User: Which surface of the target does this nanobody cover? The target is a bacterial cytoplasmic protein, possibly just one domain of it.

Target sequence: MSRTCDSSMHRSRLLASQTAVCYYCFAEFPPSAISEWCDAIGEEQGQTAICPQCSVDAVVGFNGPVDAAWVQAAHQKGFG

Starting nanobody: QLQLQESGPGLVKPSETLSLTCTVSGGSEIWYYAYWGWIRQPPGKGLEWIGHIIYSGILHYNPSLENRVTISVDTSKNQFSLKLSSVTAADTAVYYCARHDFRRKGDSHRGQGTLVTVSS

Predicted structure:
Amino acid sequence: MSRTCDSSMHRSRLLASQTAVCYYCFAEFPPSAISEWCDAIGEEQGQTAICPQCSVDAVVGFNGPVDAAWVQAAHQKGFG
Amino acid sequence: QLQLQESGPGLVKPSETLSLTCTVSGGSEIWYYAYWGWIRQPPGKGLEWIGHIIYSGILHYNPSLENRVTISVDTSKNQFSLKLSSVTAADTAVYYCARHDFRRKGDSHRGQGTLVTVSS
């Protein structure tokens, strides 16, 4: 059980993760489901994932089981 | 000061439609650059996102609810609404309306919540 990254500037760590989770809308999805990214550096690709379900940039990664309590708490801290 | 207030019936019969309104006060440009949404918390459970709308009319719904959910906005009345059709006891929850500024992560406002009980 381990969260792999913070919710921004995380492209490589998130793409290497087993599961992506949006802590705004609570969607869980494989990192390959992410089609939009923001926070581009210069002309390079965006470095921060946009949730494919709700379009909010509140995505983190996990290896192993998703820590649902952590995800709920992150929502409350950022959006509560 | 931006304020959000939920209103609507606290008791809804099974199979009927739950209908809630969020009245928004404050600021003349409050509708721009934000998601306007609904979230709920069933008794003893975690928060569940219902859906949201942005001022341009684009809607996102929780896929587990999307067949039953309608969110709409009436900026002339400073209101946005939730309709959830075909309710069951599982839809009993505290319902919150919320605004989240999508330019600034974590800049959000939430109403105080209203309990809706689905019961015969």

Advisor: It covers target loops around Tyr24 and Gln53 to Asp57, the strand residue Phe26, and a helical stretch from Gln72 to Phe79. The binder's framework lays Leu47 against the helix and Trp49 against the loops. Its CDR2 loop meets target Cys54 and Ser55, while CDR3 reaches target Tyr24 and Phe79. Numbering is sequential along each chain and follows no antibody scheme. All structures and binding effects here are computed, not measured.

User: What does H52G/S108T do to the starting binder?

Advisor: That design comes out far behind in the prediction. In the start, binder His52 rests on target Cys54 and hydrogen-bonds to its backbone, while binder Ser108 lies against target Phe79. Glycine has no side chain to make the Cys54 contacts, and threonine adds bulk beside Phe79. The variant cannot be placed reliably, so both explanations are inferences.

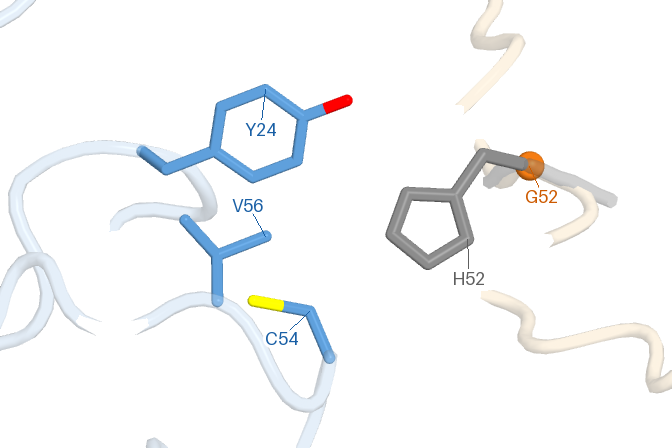
H52G is overlaid on the earlier pose, with the old side chain gray, the new residue orange, and target Tyr24, Cys54 and Val56 blue. These views use one predicted model apiece and draw its polar contacts as dashes; some don't hold up in repeat predictions, and the text doesn't count them.

User: How about H100L/K105G, both in CDR3?

Advisor: It is a much poorer predicted binder, so the start remains the current lead. Binder His100 sits against target Tyr24 and Phe79, and binder Lys105 touches target Asp57 and hydrogen-bonds to the backbone of Ser7. No dependable new arrangement emerges. Leucine may fit the two aromatic rings less well than flat histidine does, but the swaps are not separated.

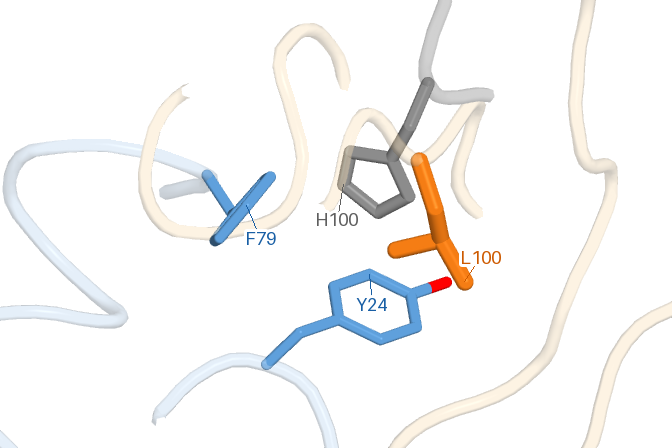
H100L is shown on the earlier pose beside target Tyr24 and Phe79.

User: And E29D/R104Y?

Advisor: The modelled interaction gets much stronger, and this design becomes the current lead with both swaps. Neither binder position, 29 in CDR1 or 104 in CDR3, touches the target consistently before or after. Elsewhere, the binder's framework Arg110 gains packing against target His75, but the contacts do not explain so large an effect.

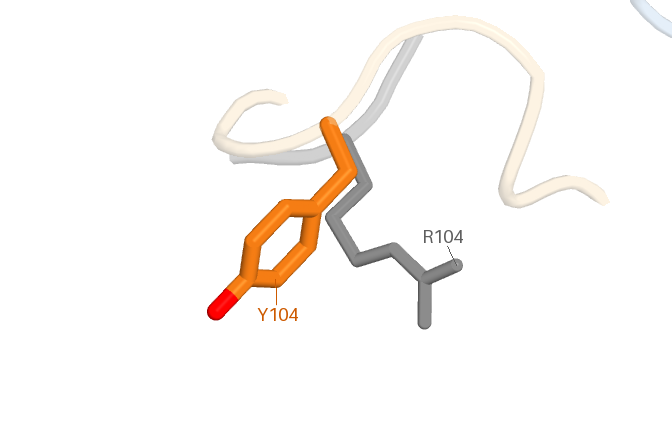
R104Y is shown with no target residue near enough to draw.

User: What happens with I54N/H60Y/Y104R/K105G?

Advisor: This design comes out ahead in the prediction, and all four swaps carry forward into the current lead. In CDR2, Tyr60 gives up histidine's hydrogen bond to target Ser55 but lies against both Cys54 and Ser55. Binder position 54 has no lasting contact either way.

In CDR3, removing Lys105 costs the salt bridge it makes to target Asp57 in the previous lead, along with hydrogen bonds to the backbone of Ser7 and Asp57. The returning Arg104 forms a salt bridge with target Asp39. Binder His100 also gains a hydrogen bond to target Tyr24, while binder Arg110 loses touch with target Gly80. The broader ring and new polar contacts may outweigh the losses, though no single swap can take the credit.

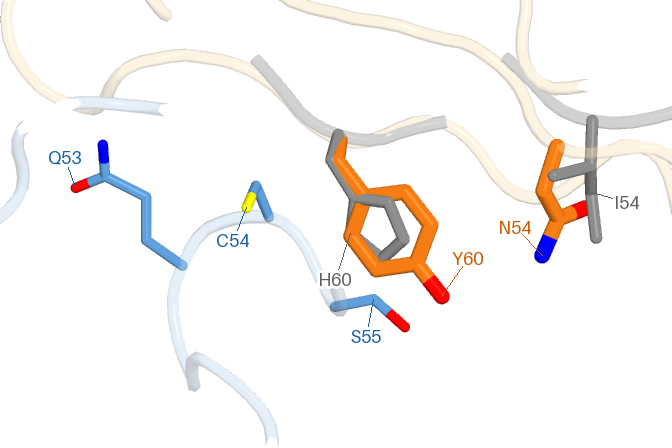
H60Y and I54N appear with target Gln53, Cys54 and Ser55.

User: Where does H52I/R104N land?

Advisor: It is predicted to bind far more weakly than the current lead, and its placement is uncertain. Isoleucine cannot reproduce the hydrogen bond from binder His52 to the target's Cys54 backbone, and neutral asparagine cannot form a salt bridge with target Asp39. Either loss could matter.

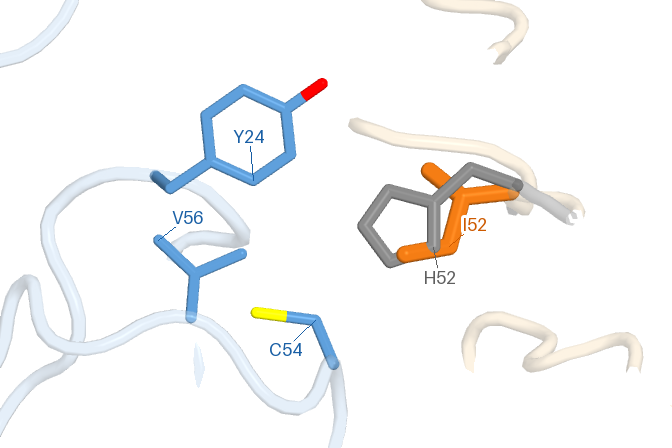
H52I is set on the earlier pose among target Tyr24, Cys54 and Val56.

User: What about Y60I/Y61T/R104N/S108L?

Advisor: The predicted effect is strongly negative. In the current lead, binder Tyr60 covers target Cys54 and Ser55, while binder Tyr61 only grazes target Gln53. This design removes both rings, drops the charge facing target Asp39 and enlarges the side chain beside Phe79. Without a trustworthy model of the complex, the cause stays open.

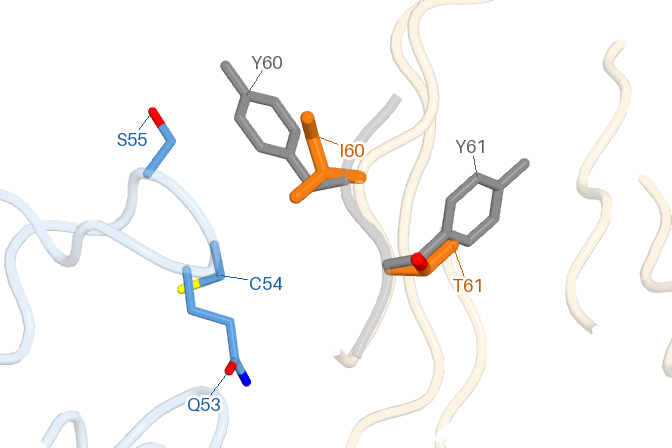
Y60I and Y61T are overlaid on the earlier pose near target Gln53, Cys54 and Ser55.

User: How does H52I/Y60L/H100L/F102K fare?

Advisor: It falls far behind in the prediction, with no settled binding position. The current lead's Phe102, in CDR3, nestles against target Tyr24, Val56 and Phe79. Lysine would bring a charge to that largely nonpolar patch, while the other swaps remove three more rings and both histidines' hydrogen bonds.

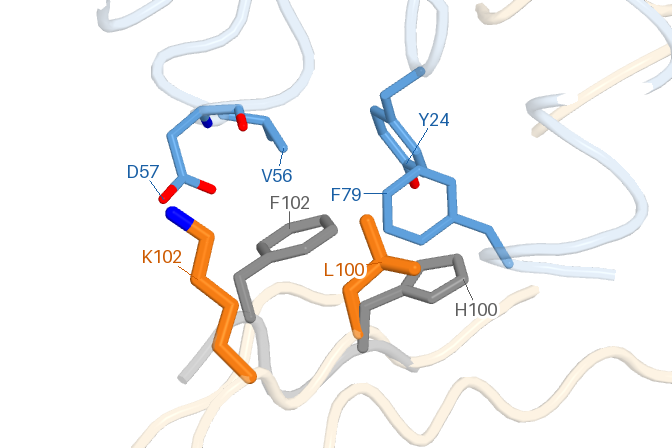
F102K and H100L are shown on the earlier pose with target Tyr24, Val56, Asp57 and Phe79.

User: And Y60H/H100L?

Advisor: The modelled interaction gets much weaker, and no reliable complex results. Histidine at binder position 60 contacts target Cys54 and Ser55 in the start, so it can fit there. Suspicion therefore falls more on binder Leu100, whose side chain cannot hydrogen-bond to target Tyr24, although both swaps may contribute.

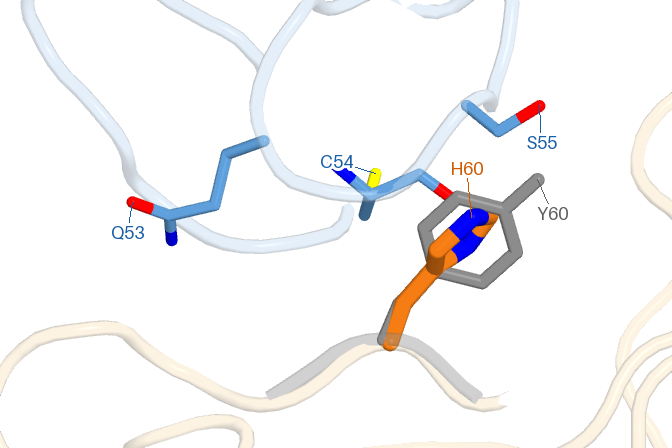
Y60H is placed on the earlier pose beside target Gln53, Cys54 and Ser55.

User: What does Y35L/F102Q do?

Advisor: Predicted binding is about unchanged, and the current lead stays. Binder position 35, in CDR1, only brushes the target loop around Ser55 with either side chain. Binder Gln102 leaves phenylalanine's patch of target Tyr24, Val56 and Phe79, instead touching Ser55 and hydrogen-bonding to its backbone. Binder Arg104 gains contact with target Ser7 and a salt bridge to Asp57, while binder His100 loses target Phe79. New polar contacts plausibly offset the lost packing.

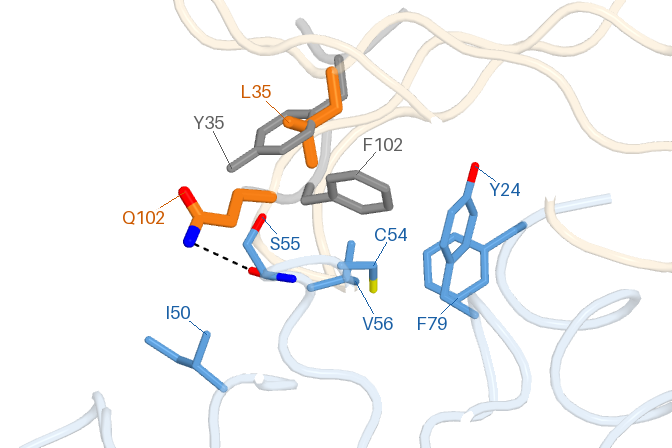
F102Q and Y35L appear with target residues including Tyr24, Ser55, Val56 and Phe79.

User: How about Y60P/F102V?

Advisor: This is a far poorer predicted binder, and its new contacts cannot be assigned. Proline removes the ring covering target Cys54 and Ser55 and may distort the binder's backbone. Valine has less reach than phenylalanine toward target Tyr24, Val56 and Phe79, and no polar side chain to compensate.

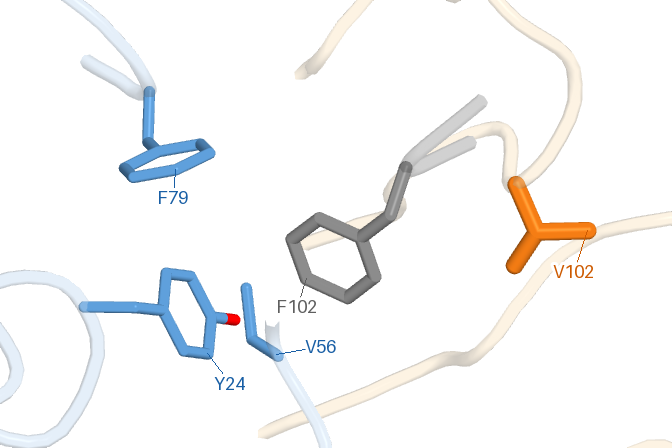
F102V is overlaid on the earlier pose with target Tyr24, Val56 and Phe79.

User: What comes of Y61Q/F102I?

Advisor: The predicted effect is large and negative. Binder Gln61 loses tyrosine's light touch on target Gln53, and binder Ile102 keeps none of phenylalanine's contacts. The hydrogen bond from binder His100 to target Tyr24 also disappears. Binder Arg104 gains a salt bridge to target Asp57 and binder Arg110 regains target Gly80, apparently too little in return. This suggests that being hydrophobic is not enough at binder position 102.

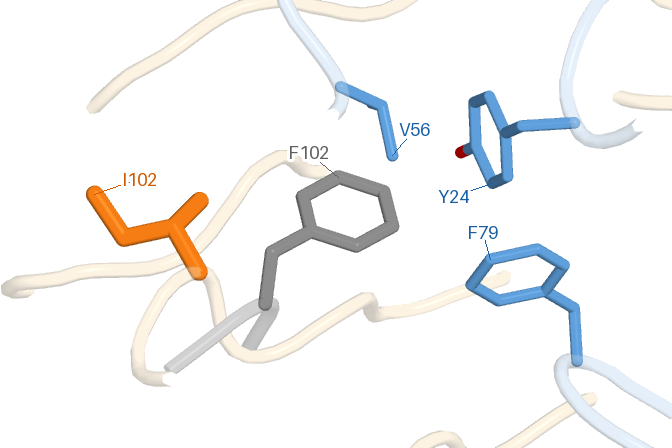
F102I is shown with target Tyr24, Val56 and Phe79.

User: And Y35F/Y60G/F102R/S108Y?

Advisor: That design is predicted to bind much more weakly. Its geometry is doubtful, but glycine would uncover target Cys54 and Ser55, arginine would put a charge by the nonpolar patch, and tyrosine could crowd target Phe79. Binder Tyr35 has little contact to lose.

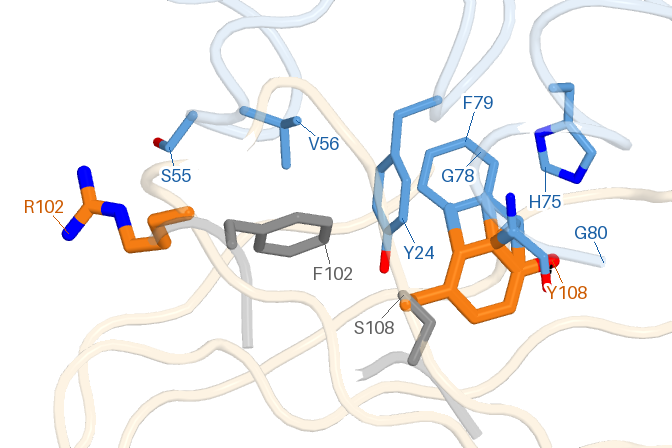
F102R and S108Y appear with target residues including Tyr24, Val56, His75 and Phe79.

User: What is the result for H100V/S108T?

Advisor: It comes out far behind in the prediction and finds no convincing fit. Binder His100 and Ser108 both touch target Phe79 in the current lead. Their replacements branch close to the backbone, which may be awkward against that ring, and valine forfeits the hydrogen bond to target Tyr24.

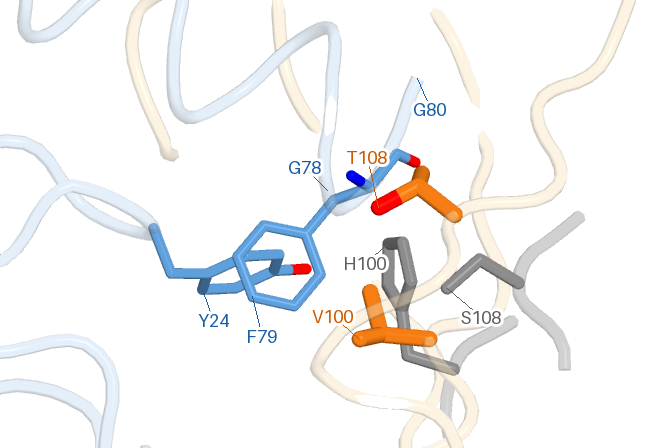
H100V and S108T are set on the earlier pose near target Tyr24, Gly78, Phe79 and Gly80.

User: How does S56Y/H100L compare?

Advisor: The modelled interaction is much weaker, with no clear placement. Binder Ser56, in CDR2, makes no lasting target contact, so the simpler inference is that leucine fails to replace histidine against target Tyr24 and Phe79. A separate cost from the added tyrosine remains possible.

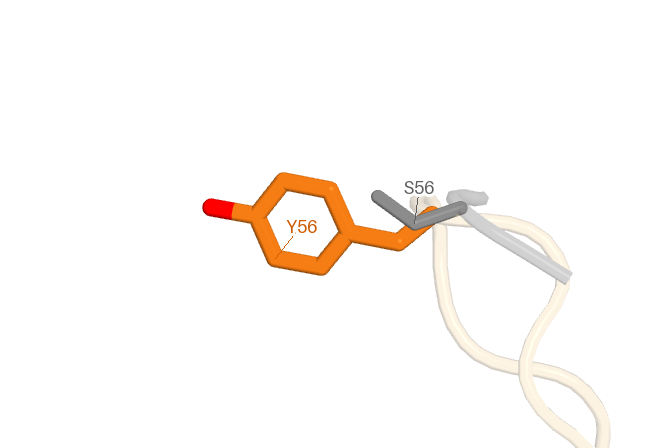
S56Y is shown on the earlier pose, with no target residue close enough to draw.

User: What about H52L/F102G/R104N/S108L?

Advisor: It is a much poorer predicted binder. The swaps remove the side chains that hydrogen-bond to target Cys54, cover Val56 and pair with Asp39, and they add bulk near Phe79. The new contacts are unresolved, and several losses may add up.

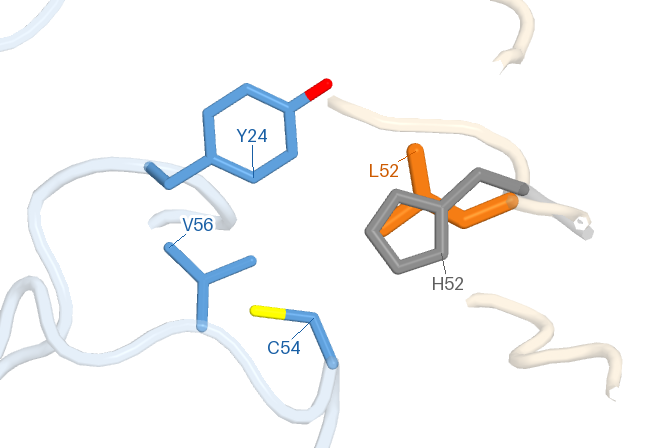
H52L is overlaid on the earlier pose beside target Tyr24, Cys54 and Val56.

User: What happens with H52Y/H100F?

Advisor: Binding is predicted to be far weaker, and the complex is poorly defined. Both binder positions stay aromatic, yet tyrosine is probably too long to copy histidine's bond to the target's Cys54 backbone, and phenylalanine has no polar group for target Tyr24. Histidine's compact size or polarity seems to matter at one or both sites.

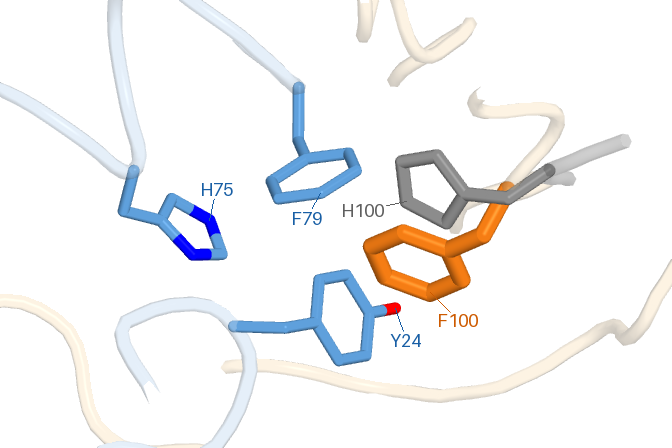
H100F is placed on the earlier pose with target Tyr24, His75 and Phe79.

User: And Y60L/F102N/R104L/S108D?

Advisor: Its predicted effect is strongly negative. The binder loses the rings lying on target Cys54 and Val56, along with the salt bridge to Asp39, and aspartate would place a charge against target Phe79. These are plausible costs, but there is no reliable structure to check them against.

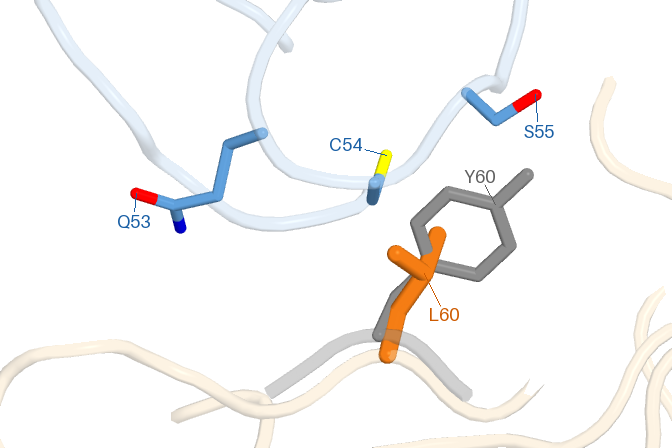
Y60L is shown on the earlier pose near target Gln53, Cys54 and Ser55.

User: How does H52P/Y60F fare?

Advisor: It comes out far behind the current lead in the prediction, with its position on the target uncertain. Phenylalanine keeps a ring that could cover target Cys54 and Ser55. Proline seems the likelier problem, since it removes the hydrogen bond to the target's Cys54 backbone and may strain CDR2.

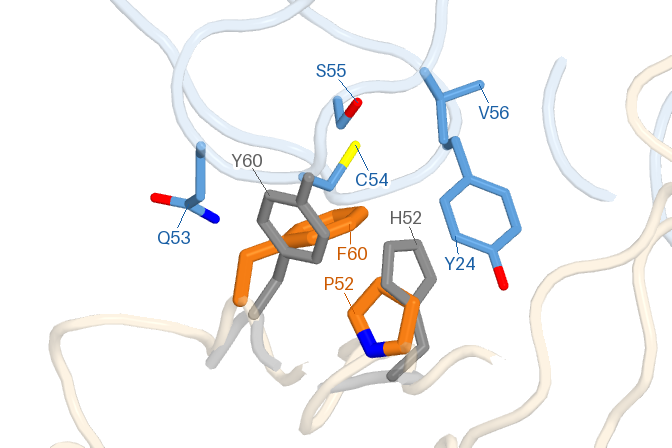
Y60F and H52P are overlaid on the earlier pose with target Tyr24 and Gln53 to Val56.

User: Which design ranks highest overall, and what does this target want from a binder?

Advisor: The highest-ranked design differs from the start by E29D/I54N/H60Y/K105G. It is predicted to bind far more tightly than the start, with moderate confidence in its modelled interface.

Its sequence is: QLQLQESGPGLVKPSETLSLTCTVSGGSDIWYYAYWGWIRQPPGKGLEWIGHINYSGILYYNPSLENRVTISVDTSKNQFSLKLSSVTAADTAVYYCARHDFRRGGDSHRGQGTLVTVSS

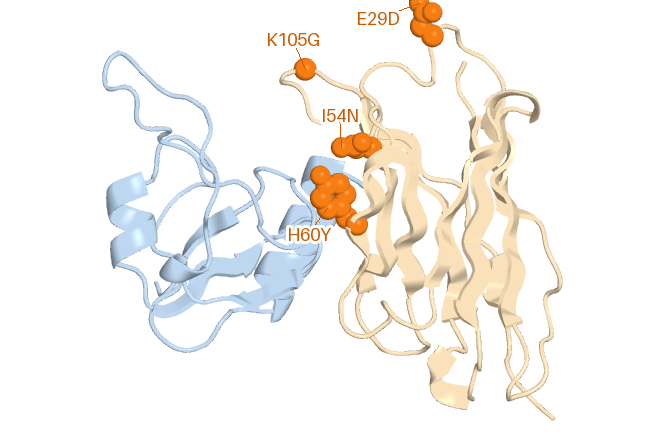
The whole final complex shows the target in pale blue, the binder in pale orange, and side chains that differ from the start as orange spheres.

The predictions favor compact, hydrogen-bonding rings at binder positions 52 and 100: His52 for the target's Cys54 backbone, and His100 for target Tyr24 and Phe79. Every design replacing either falls far behind, though always with other swaps present. They also favor binder Tyr60 over target Cys54 and Ser55, a small Ser108 beside target Phe79, and a positive Arg104 within reach of target Asp39. Binder Phe102 suits the patch of target Tyr24, Val56 and Phe79, although glutamine, paired with Y35L, does about as well through different contacts.

The binder's framework completes the interface, with Leu47 and Arg110 on the target helix and Trp49 and Pro63 on the loops, but no design tests alternatives there. The predictions weigh against combinations that trade the histidines for aliphatic or larger aromatic residues, enlarge Ser108, put proline or glycine at CDR2 contact positions, or strip away ring packing without supplying another contact.